How do you cover a protein surface where charged and greasy groups lie side by side? That was the problem posed by SixA, a phosphohistidine phosphatase from Aliiglaciecola. Its site mixed arginines and carboxylates with methionine, proline, isoleucine and tyrosine, and the binder was a miniprotein of 81 residues that faced it with two helices.

The target sequence was: MYIYIMRHGEAVPDMLNDRQRPLTSVGVSEAKSASTWLSQQTRALKTQISHAFVSPYTRAQQTFAQLSKGLDLAETLTLDDIRPTGDCFTMHHFIDVFCAERENVSSLLMVSHMPFVSYLVDELCGQPLSIIFATGSIICIDYDVSQSKGKLIERYDPRS

The binder started as: MSKKIIKKLRKILERSFEKITDIYERLMRKIDSLSKKSGSKKKKKILKKLKRFIEAIFEFVAFPFMIIIRALRKLLRKLKR

The predicted pose of the binder on its target:
Amino acid sequence: MYIYIMRHGEAVPDMLNDRQRPLTSVGVSEAKSASTWLSQQTRALKTQISHAFVSPYTRAQQTFAQLSKGLDLAETLTLDDIRPTGDCFTMHHFIDVFCAERENVSSLLMVSHMPFVSYLVDELCGQPLSIIFATGSIICIDYDVSQSKGKLIERYDPRS
Amino acid sequence: MSKKIIKKLRKILERSFEKITDIYERLMRKIDSLSKKSGSKKKKKILKKLKRFIEAIFEFVAFPFMIIIRALRKLLRKLKR
Repeated sequence: MYIYIMRHGEAVPDMLNDRQRPLTSVGVSEAKSASTWLSQQTRALKTQISHAFVSPYTRAQQTFAQLSKGLDLAETLTLDDIRPTGDCFTMHHFIDVFCAERENVSSLLMVSHMPFVSYLVDELCGQPLSIIFATGSIICIDYDVSQSKGKLIERYDPRS
Repeated sequence: MSKKIIKKLRKILERSFEKITDIYERLMRKIDSLSKKSGSKKKKKILKKLKRFIEAIFEFVAFPFMIIIRALRKLLRKLKR
């Protein structure tokens, strides 16, 4: 199966309530471009994003709202564990249990934050890749649930 | 007490690192905009060198954050069990 790990789009800076910082117009544009890339990439891999995990933070939810327009999701979860201070080891275990309990997980989308997304990629791939995500960027991992390990196969960077 | 202090330090470092990445991206976006507006190959070449210099500074700053935060995350996992 494939796991797509995305950092939310650009958000307005310096708000009193960090959790509620919304996307900028650039951030919305980044999410729309990412949606186009996901459509092309999932078609090329002959997969469908069937499930999504999204951070409760406004900027992640708004990023996902742009993406979900082009997705046919069986289930979407808003997960506190992928907020900026989430635990990557716990999330790795949760992914394995989630996939084991379901018969229809073809590909998973996760919308989260730096630095969490960087450590999650390292955790899933079992090595310190130390990738720094730009806003709106995506890492695609070819994930083997039986081995509990993945391989980075594709990277999308909106600035490249 | 030690655990509570370690959690606070991790949160501060993670928020600071996120802000540093945001500043870096805005700066790189401004440089890209200036490069697109320029019709001069010489000016575009100078801006490309500037981007590489700023990337090097960013990587130098980012590396300690990545190492320290990873260490704090491992420590907190051990203290949890």

Every structure here was computed, and every change in binding came from a model's assessment of the predicted interface, with nothing measured. Each step mutated the reference, meaning the best design up to that point. All mutations were in the binder.

We began with R15M/E18R/R70Q. On the first helix, R15 grazed the target's D18 and E18 formed a salt bridge with its R59. On the second, R70 lay against the target's Y119, paired with D122 and hydrogen-bonded to S130. The combination was computed to be highly unfavorable. No reliable pose emerged, and although an arginine facing the target's R59 might have been repelled, the blame could not be divided.

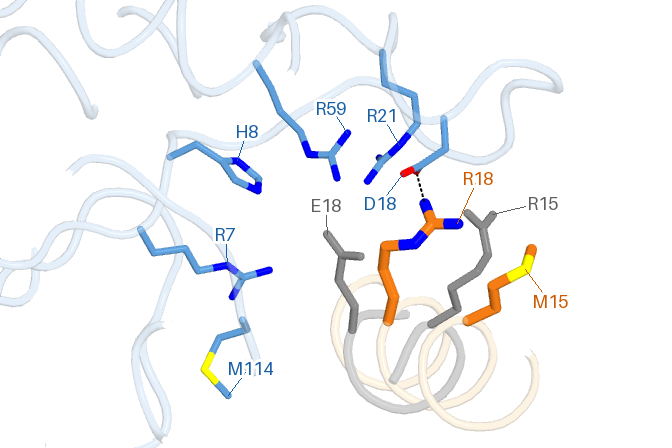
E18R and R15M near the target's D18, R21 and R59, with old side chains gray, new ones orange and target residues blue. These views use one predicted model apiece and draw its polar contacts as dashes; the text goes by what most predictions agree on, which may be fewer bonds.

Step two was E18W/T21E/M28E, all on the first helix. Besides the bridge from E18, this involved T21, hydrogen-bonded to the target's R7, and M28, which brushed its R159. Predicted affinity was far lower, and the binder could not be placed with confidence. A bulky indole may have fitted poorly among polar groups, though it was never tried alone.

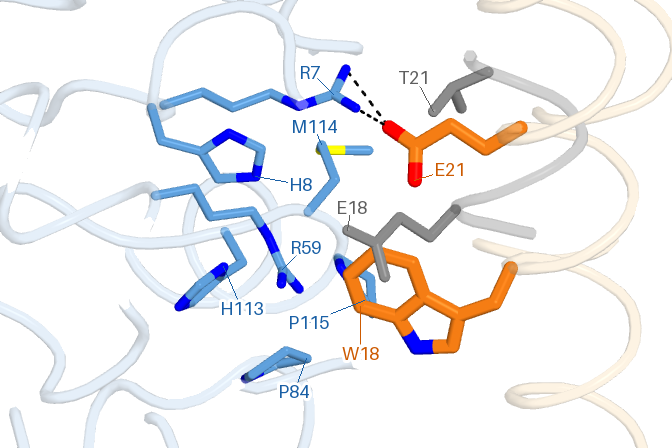
E18W and T21E beside the target's R7, R59, H113 and M114.

In R26K/R73M/R77A, three arginines changed. R26 had hydrogen-bonded to the backbone of the target's A11 and rested on P13. R73 had reached the target's backbone at P84 and G86 and leaned on Y119, while R77 lay on the target's F89. This variant was expected to be a much weaker binder. It had no dependable pose, perhaps because it gave up several long, hydrogen-bonding side chains at once.

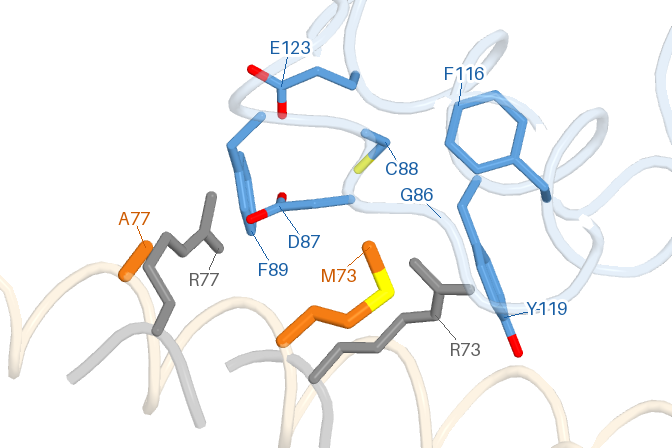
R73M and R77A near the target's G86, F89 and Y119.

Next came R70M alone, at the arginine that met the target's Y119, D122 and S130. It was predicted to destabilize the complex severely, leaving the pose uncertain. Methionine can cover an aromatic ring but cannot form a salt bridge, so this position probably needed charge as well as length.

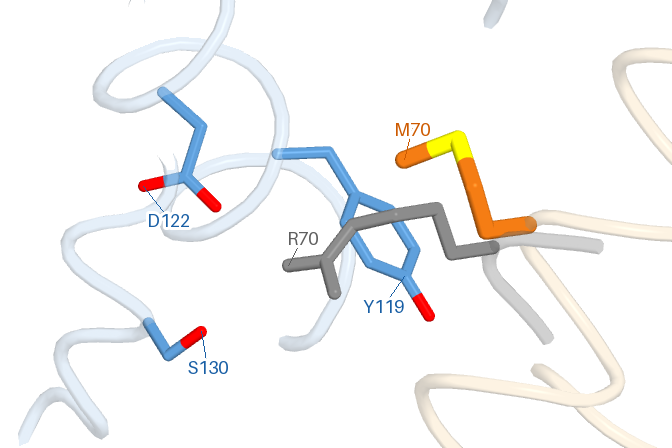
R70M with the target's Y119, D122 and S130.

A62P/M66F/I69L stayed on the second helix. A62 just reached the target's I132. M66 rested on the target's Y119 and S130, with a backbone hydrogen bond to the tyrosine, and I69 touched that same ring. The computed effect was strongly unfavorable, with no trustworthy pose. Proline lacks the amide hydrogen a helix relies on, making it a plausible culprit, but the reshaped hydrophobic side chains could also have contributed.

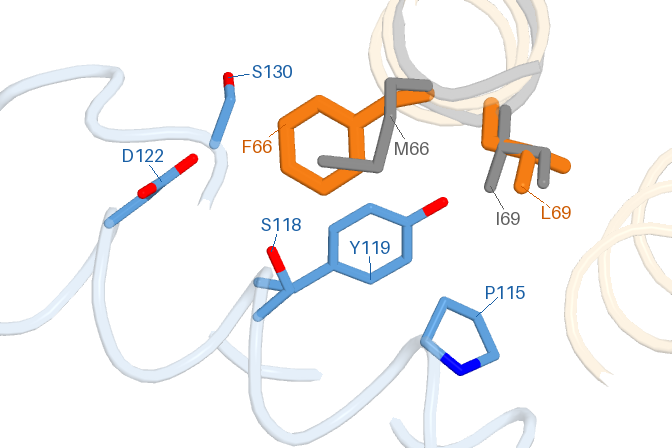
M66F and I69L around the target's P115, Y119 and S130.

Step six, E25Q/M66N/I69K, changed two of those residues again, along with E25, which paired with the target's R7, touched A134 and hydrogen-bonded to T135. Again the model expected a far weaker binder and found no convincing placement. Losing an acid while making a hydrophobic patch polar may have hurt both helices.

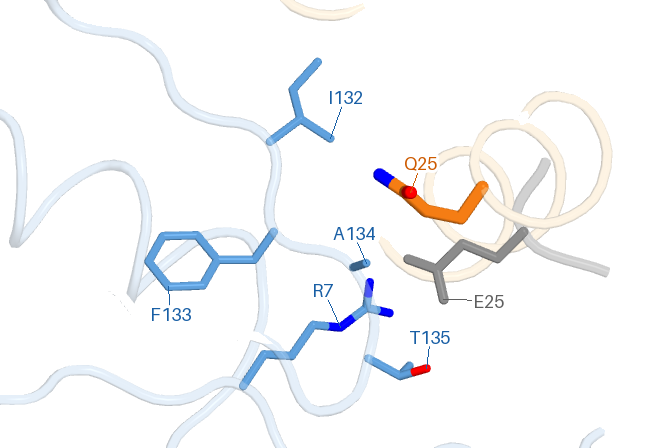
E25Q near the target's R7, A134 and T135.

E59L replaced a second-helix glutamate that had no persistent contact with the target. This was predicted to stabilize the complex, and it became the reference. The leucine only skimmed the target's I132, but the binder's M66 now reached I132 too, and its E14 settled on the target's T85. Removing a charge beside a hydrophobic patch probably let the surfaces fit together better.

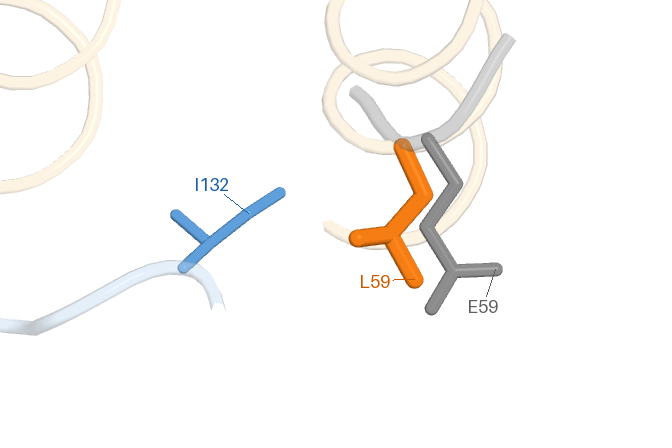
E59L next to the target's I132.

On that background came R73Q, where the arginine hydrogen-bonded to the backbone of the target's G86 and lay against Y119. Predicted affinity was higher, so this mutation was carried forward too. Glutamine kept the tyrosine contact without the backbone bond, and the binder's R70 let go of the target's D122 and S130. These losses did not explain the gain, though a smaller, neutral side chain may have been easier to accommodate.

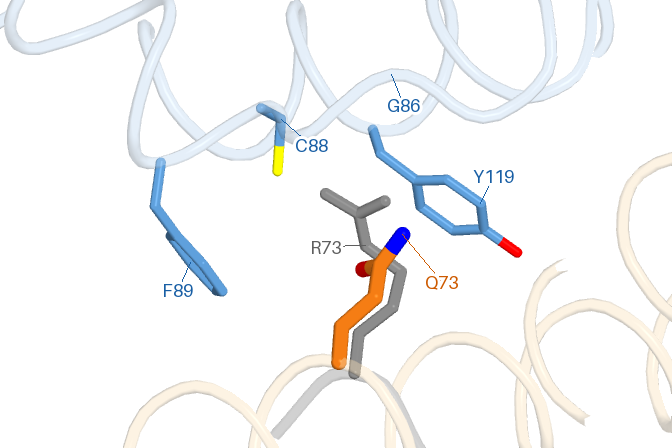
R73Q among the target's G86, C88, F89 and Y119.

Step nine was E18Q. In the reference, this glutamate bridged to the target's R59 and rested on P84 and M114, while sitting close to the like-charged D18. The mutation was computed to be very unfavorable, and no clear pose remained. The amide kept the shape but removed the charge, suggesting that this particular design leaned on the salt bridge.

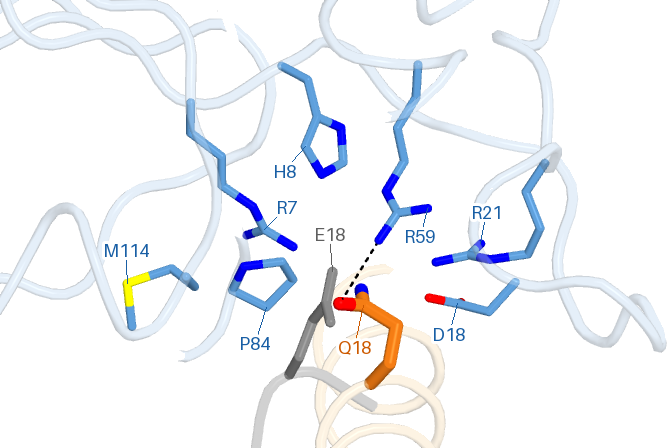
E18Q near the target's D18, R59, P84 and M114.

E18M/D22N/E25R changed that glutamate together with two more acids. D22 had paired with the target's R7 and R21, while E25 now paired with its R159 and touched A134. A much weaker binder was expected, with no secure pose. Stripping three negative charges from a face that met arginines, and adding a positive one, probably spoiled the electrostatic match.

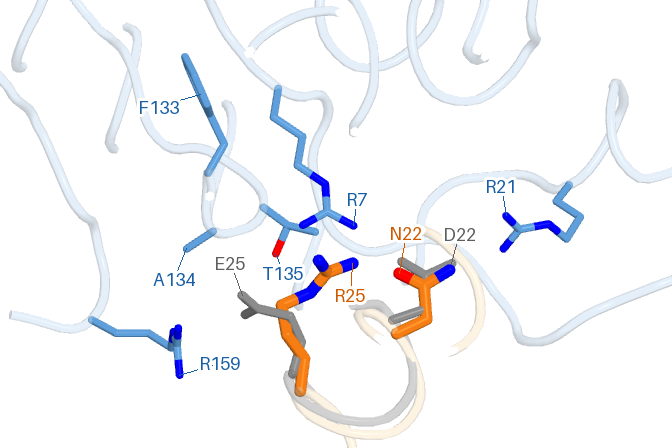
E25R and D22N, laid onto the earlier design's pose, near the target's R7, R21 and R159.

Then came T21N, at the threonine that hydrogen-bonded to the target's R7. Predicted affinity fell sharply. Asparagine kept that bond, but the binder's E18 left the target's P84 and M114 and gained a bridge to R21, while the second helix added contacts with the target's I132 and Y119. The interface seemed to have shifted, though the contacts gave no clear reason for so large a cost.

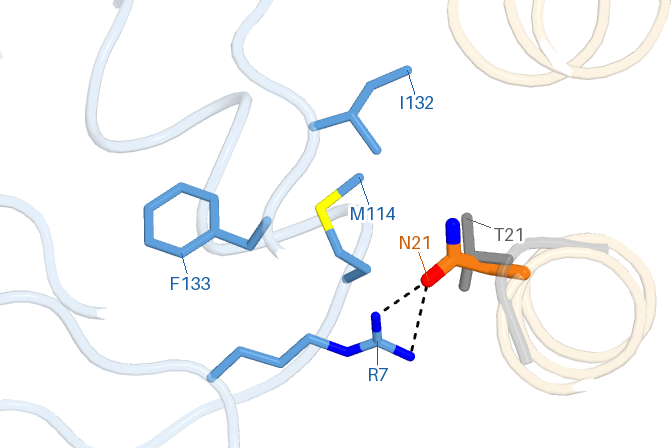
T21N with the target's R7, M114 and I132.

K19D reversed the charge of a first-helix lysine that paired with the target's D14. The model predicted that this would greatly destabilize the complex. The aspartate found no lasting partner, and a new bridge from the binder's R15 to the target's D18 did not compensate. Attraction to D14 had probably turned into repulsion.

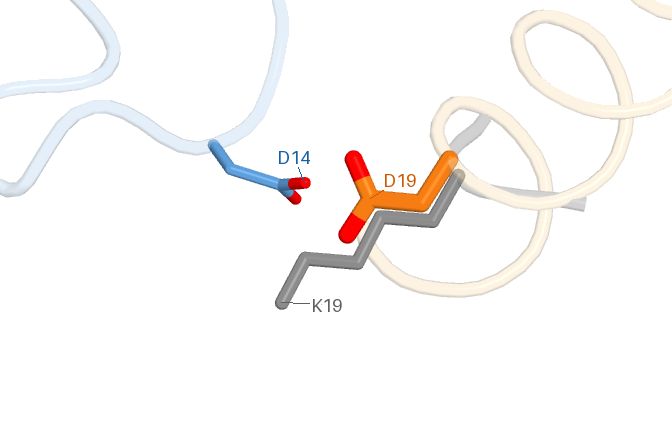
K19D opposite the target's D14.

Step thirteen tried E18R by itself, at the glutamate facing the target's R59, P84 and M114. It was computed to be strongly unfavorable and gave no reliable pose. Whatever it might have gained from the target's D18, a long cation was apparently ill suited to a spot near R59 and R21.

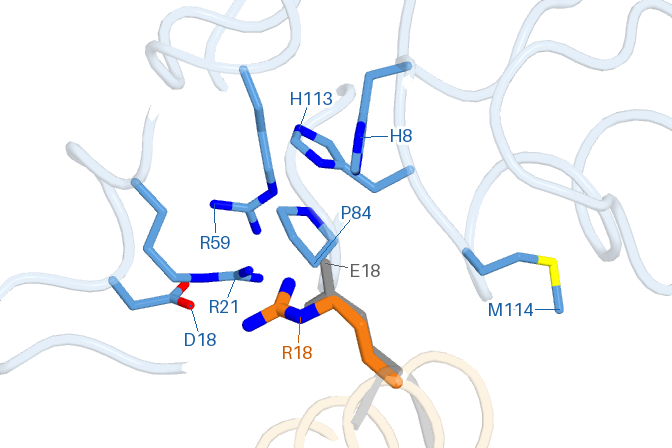
E18R, laid onto the earlier design's pose, near the target's D18, R21 and R59.

With Q73E, the glutamine resting on the target's Y119 became an acid. Predicted affinity was much lower. The glutamate hydrogen-bonded to the backbone of the target's C88, but left the tyrosine and sat near D87, and contacts along the first helix rearranged. Since glutamine and glutamate are so similar in shape, repulsion from the target's D87 was the likely cause.

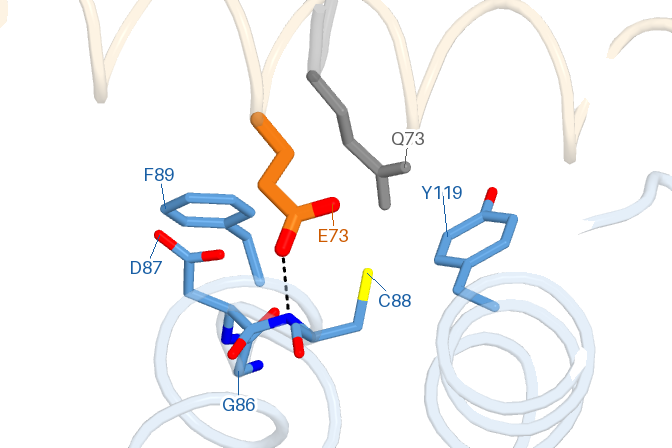
Q73E beside the target's D87, C88 and Y119.

K19P returned to the lysine paired with the target's D14. The result was expected to be a far weaker binder, and its placement was unresolved. Like aspartate, proline gave up the salt bridge, and it may also have kinked the first helix.

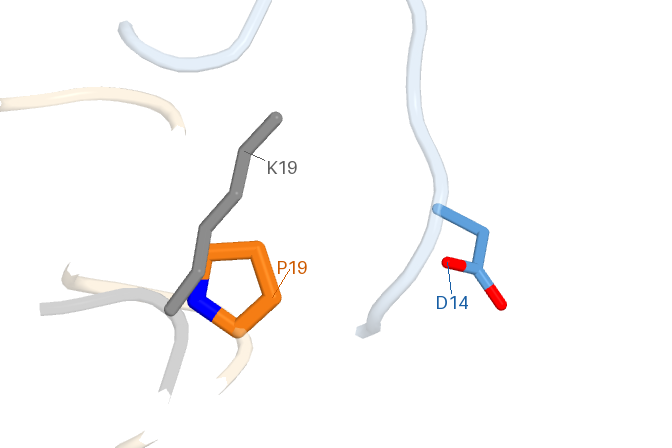
K19P near the target's D14.

D22Y/E25L/R29L ran along one face of that helix. D22 paired with the target's R7 and R21, and E25 with its R159. R29 bridged to the target's E10 and E30, lay on V26 and hydrogen-bonded to T135. These mutations were predicted to destabilize the complex badly, with no credible pose. Uncharged, largely hydrophobic side chains presumably could not satisfy such a charged stretch.

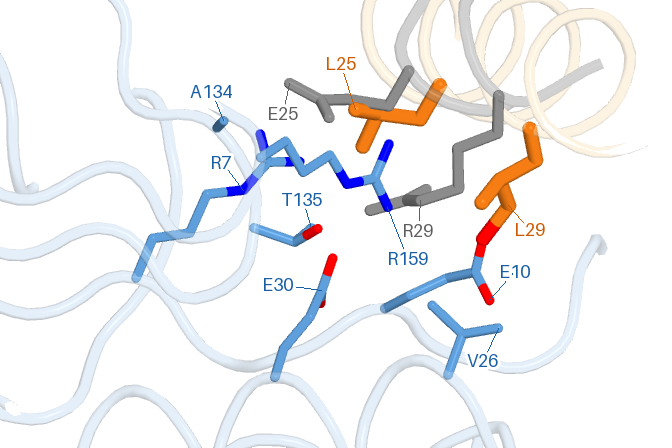
R29L and E25L near the target's R7, E10, E30 and R159.

Step seventeen was E14V/D22E/S35I, again on the first helix. E14 lay against the target's T85 and P115, D22 paired with its R7 and R21, and S35 made no regular contact. The set was computed to be favorable and became the reference. V14 touched the target's P84 as well as T85 and P115, E22 kept the bridge to R21, and I35 stayed clear of the target. The binder's E25 took up the target's R7. Valine plausibly suited the proline-rich surface better than a carboxylate, but no mutation could be credited separately.

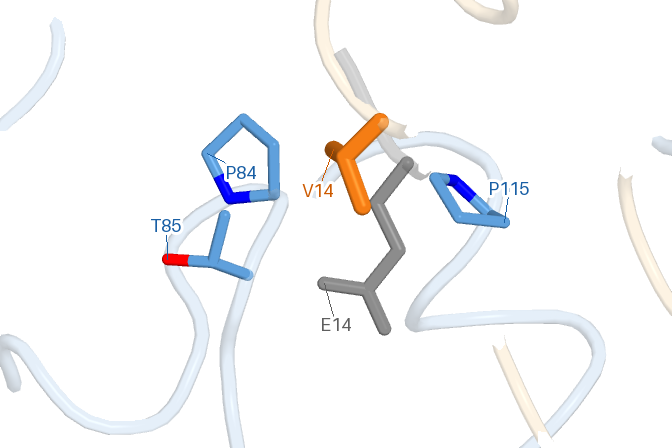
E14V against the target's P84, T85 and P115.

E18Q/T21N/E25D followed. Here E18 paired with the target's R59 close to D18, while T21 hydrogen-bonded to the target's R7 and E25 formed a salt bridge with it. Predicted affinity rose, and all three were kept. Q18 rested on the target's P84 and hydrogen-bonded to the backbone of M114, N21 lightly met R7 and M114, and D25 preserved the bridge to R7. The binder's R10 gained a backbone bond at the target's G86 and L59 settled onto I132, although V14 left P115 and F58 left I132.

E18Q and T21N had each been computed to be very unfavorable alone in an earlier reference. Their effect evidently depended on context, perhaps because the changed neighbors let glutamine trade a salt bridge for a backbone bond while escaping repulsion from the target's D18.

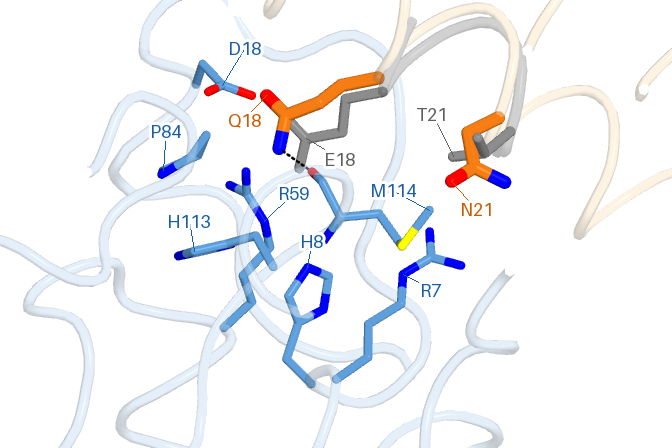
E18Q and T21N among the target's R7, R59, P84 and M114.

That design was the best overall. It carried E14V/E18Q/T21N/D22E/E25D/S35I/E59L/R73Q, had a confidently modelled interface, and was expected to be a much stronger binder than the start.

Its sequence was: MSKKIIKKLRKILVRSFQKINEIYDRLMRKIDSLIKKSGSKKKKKILKKLKRFIEAIFLFVAFPFMIIIRALQKLLRKLKR

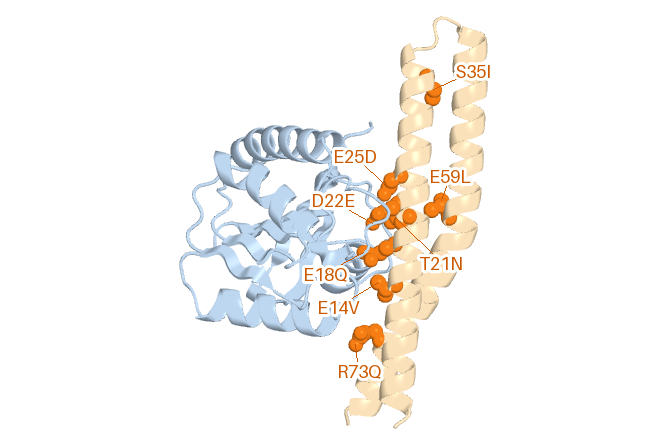
The final complex, with the target pale blue, the binder pale orange and side chains that differ from the start as orange spheres.

So what did this target want? The predictions favored a hydrophobic patch, with the binder's V14, F17, L59, M66 and I69 covering the target's P84, M114, P115, Y119 and I132. Along the first helix they favored complementary charges: acids at binder positions 22, 25 and 32 for the target's R21, R7 and R159, and arginine at 29 for its E10 and E30. On the second, the binder's R70 and R77 combined aromatic contact with salt bridges to the target's E123 and D87, and neutral glutamine was preferred at 73. Binder positions 18 and 21 suited polar side chains chosen together with their neighbors.

The predictions argued against arginine at binder position 18, an acid at 19 or 73, methionine at 70, proline within the helices, and wholesale replacement of the first helix's charged face.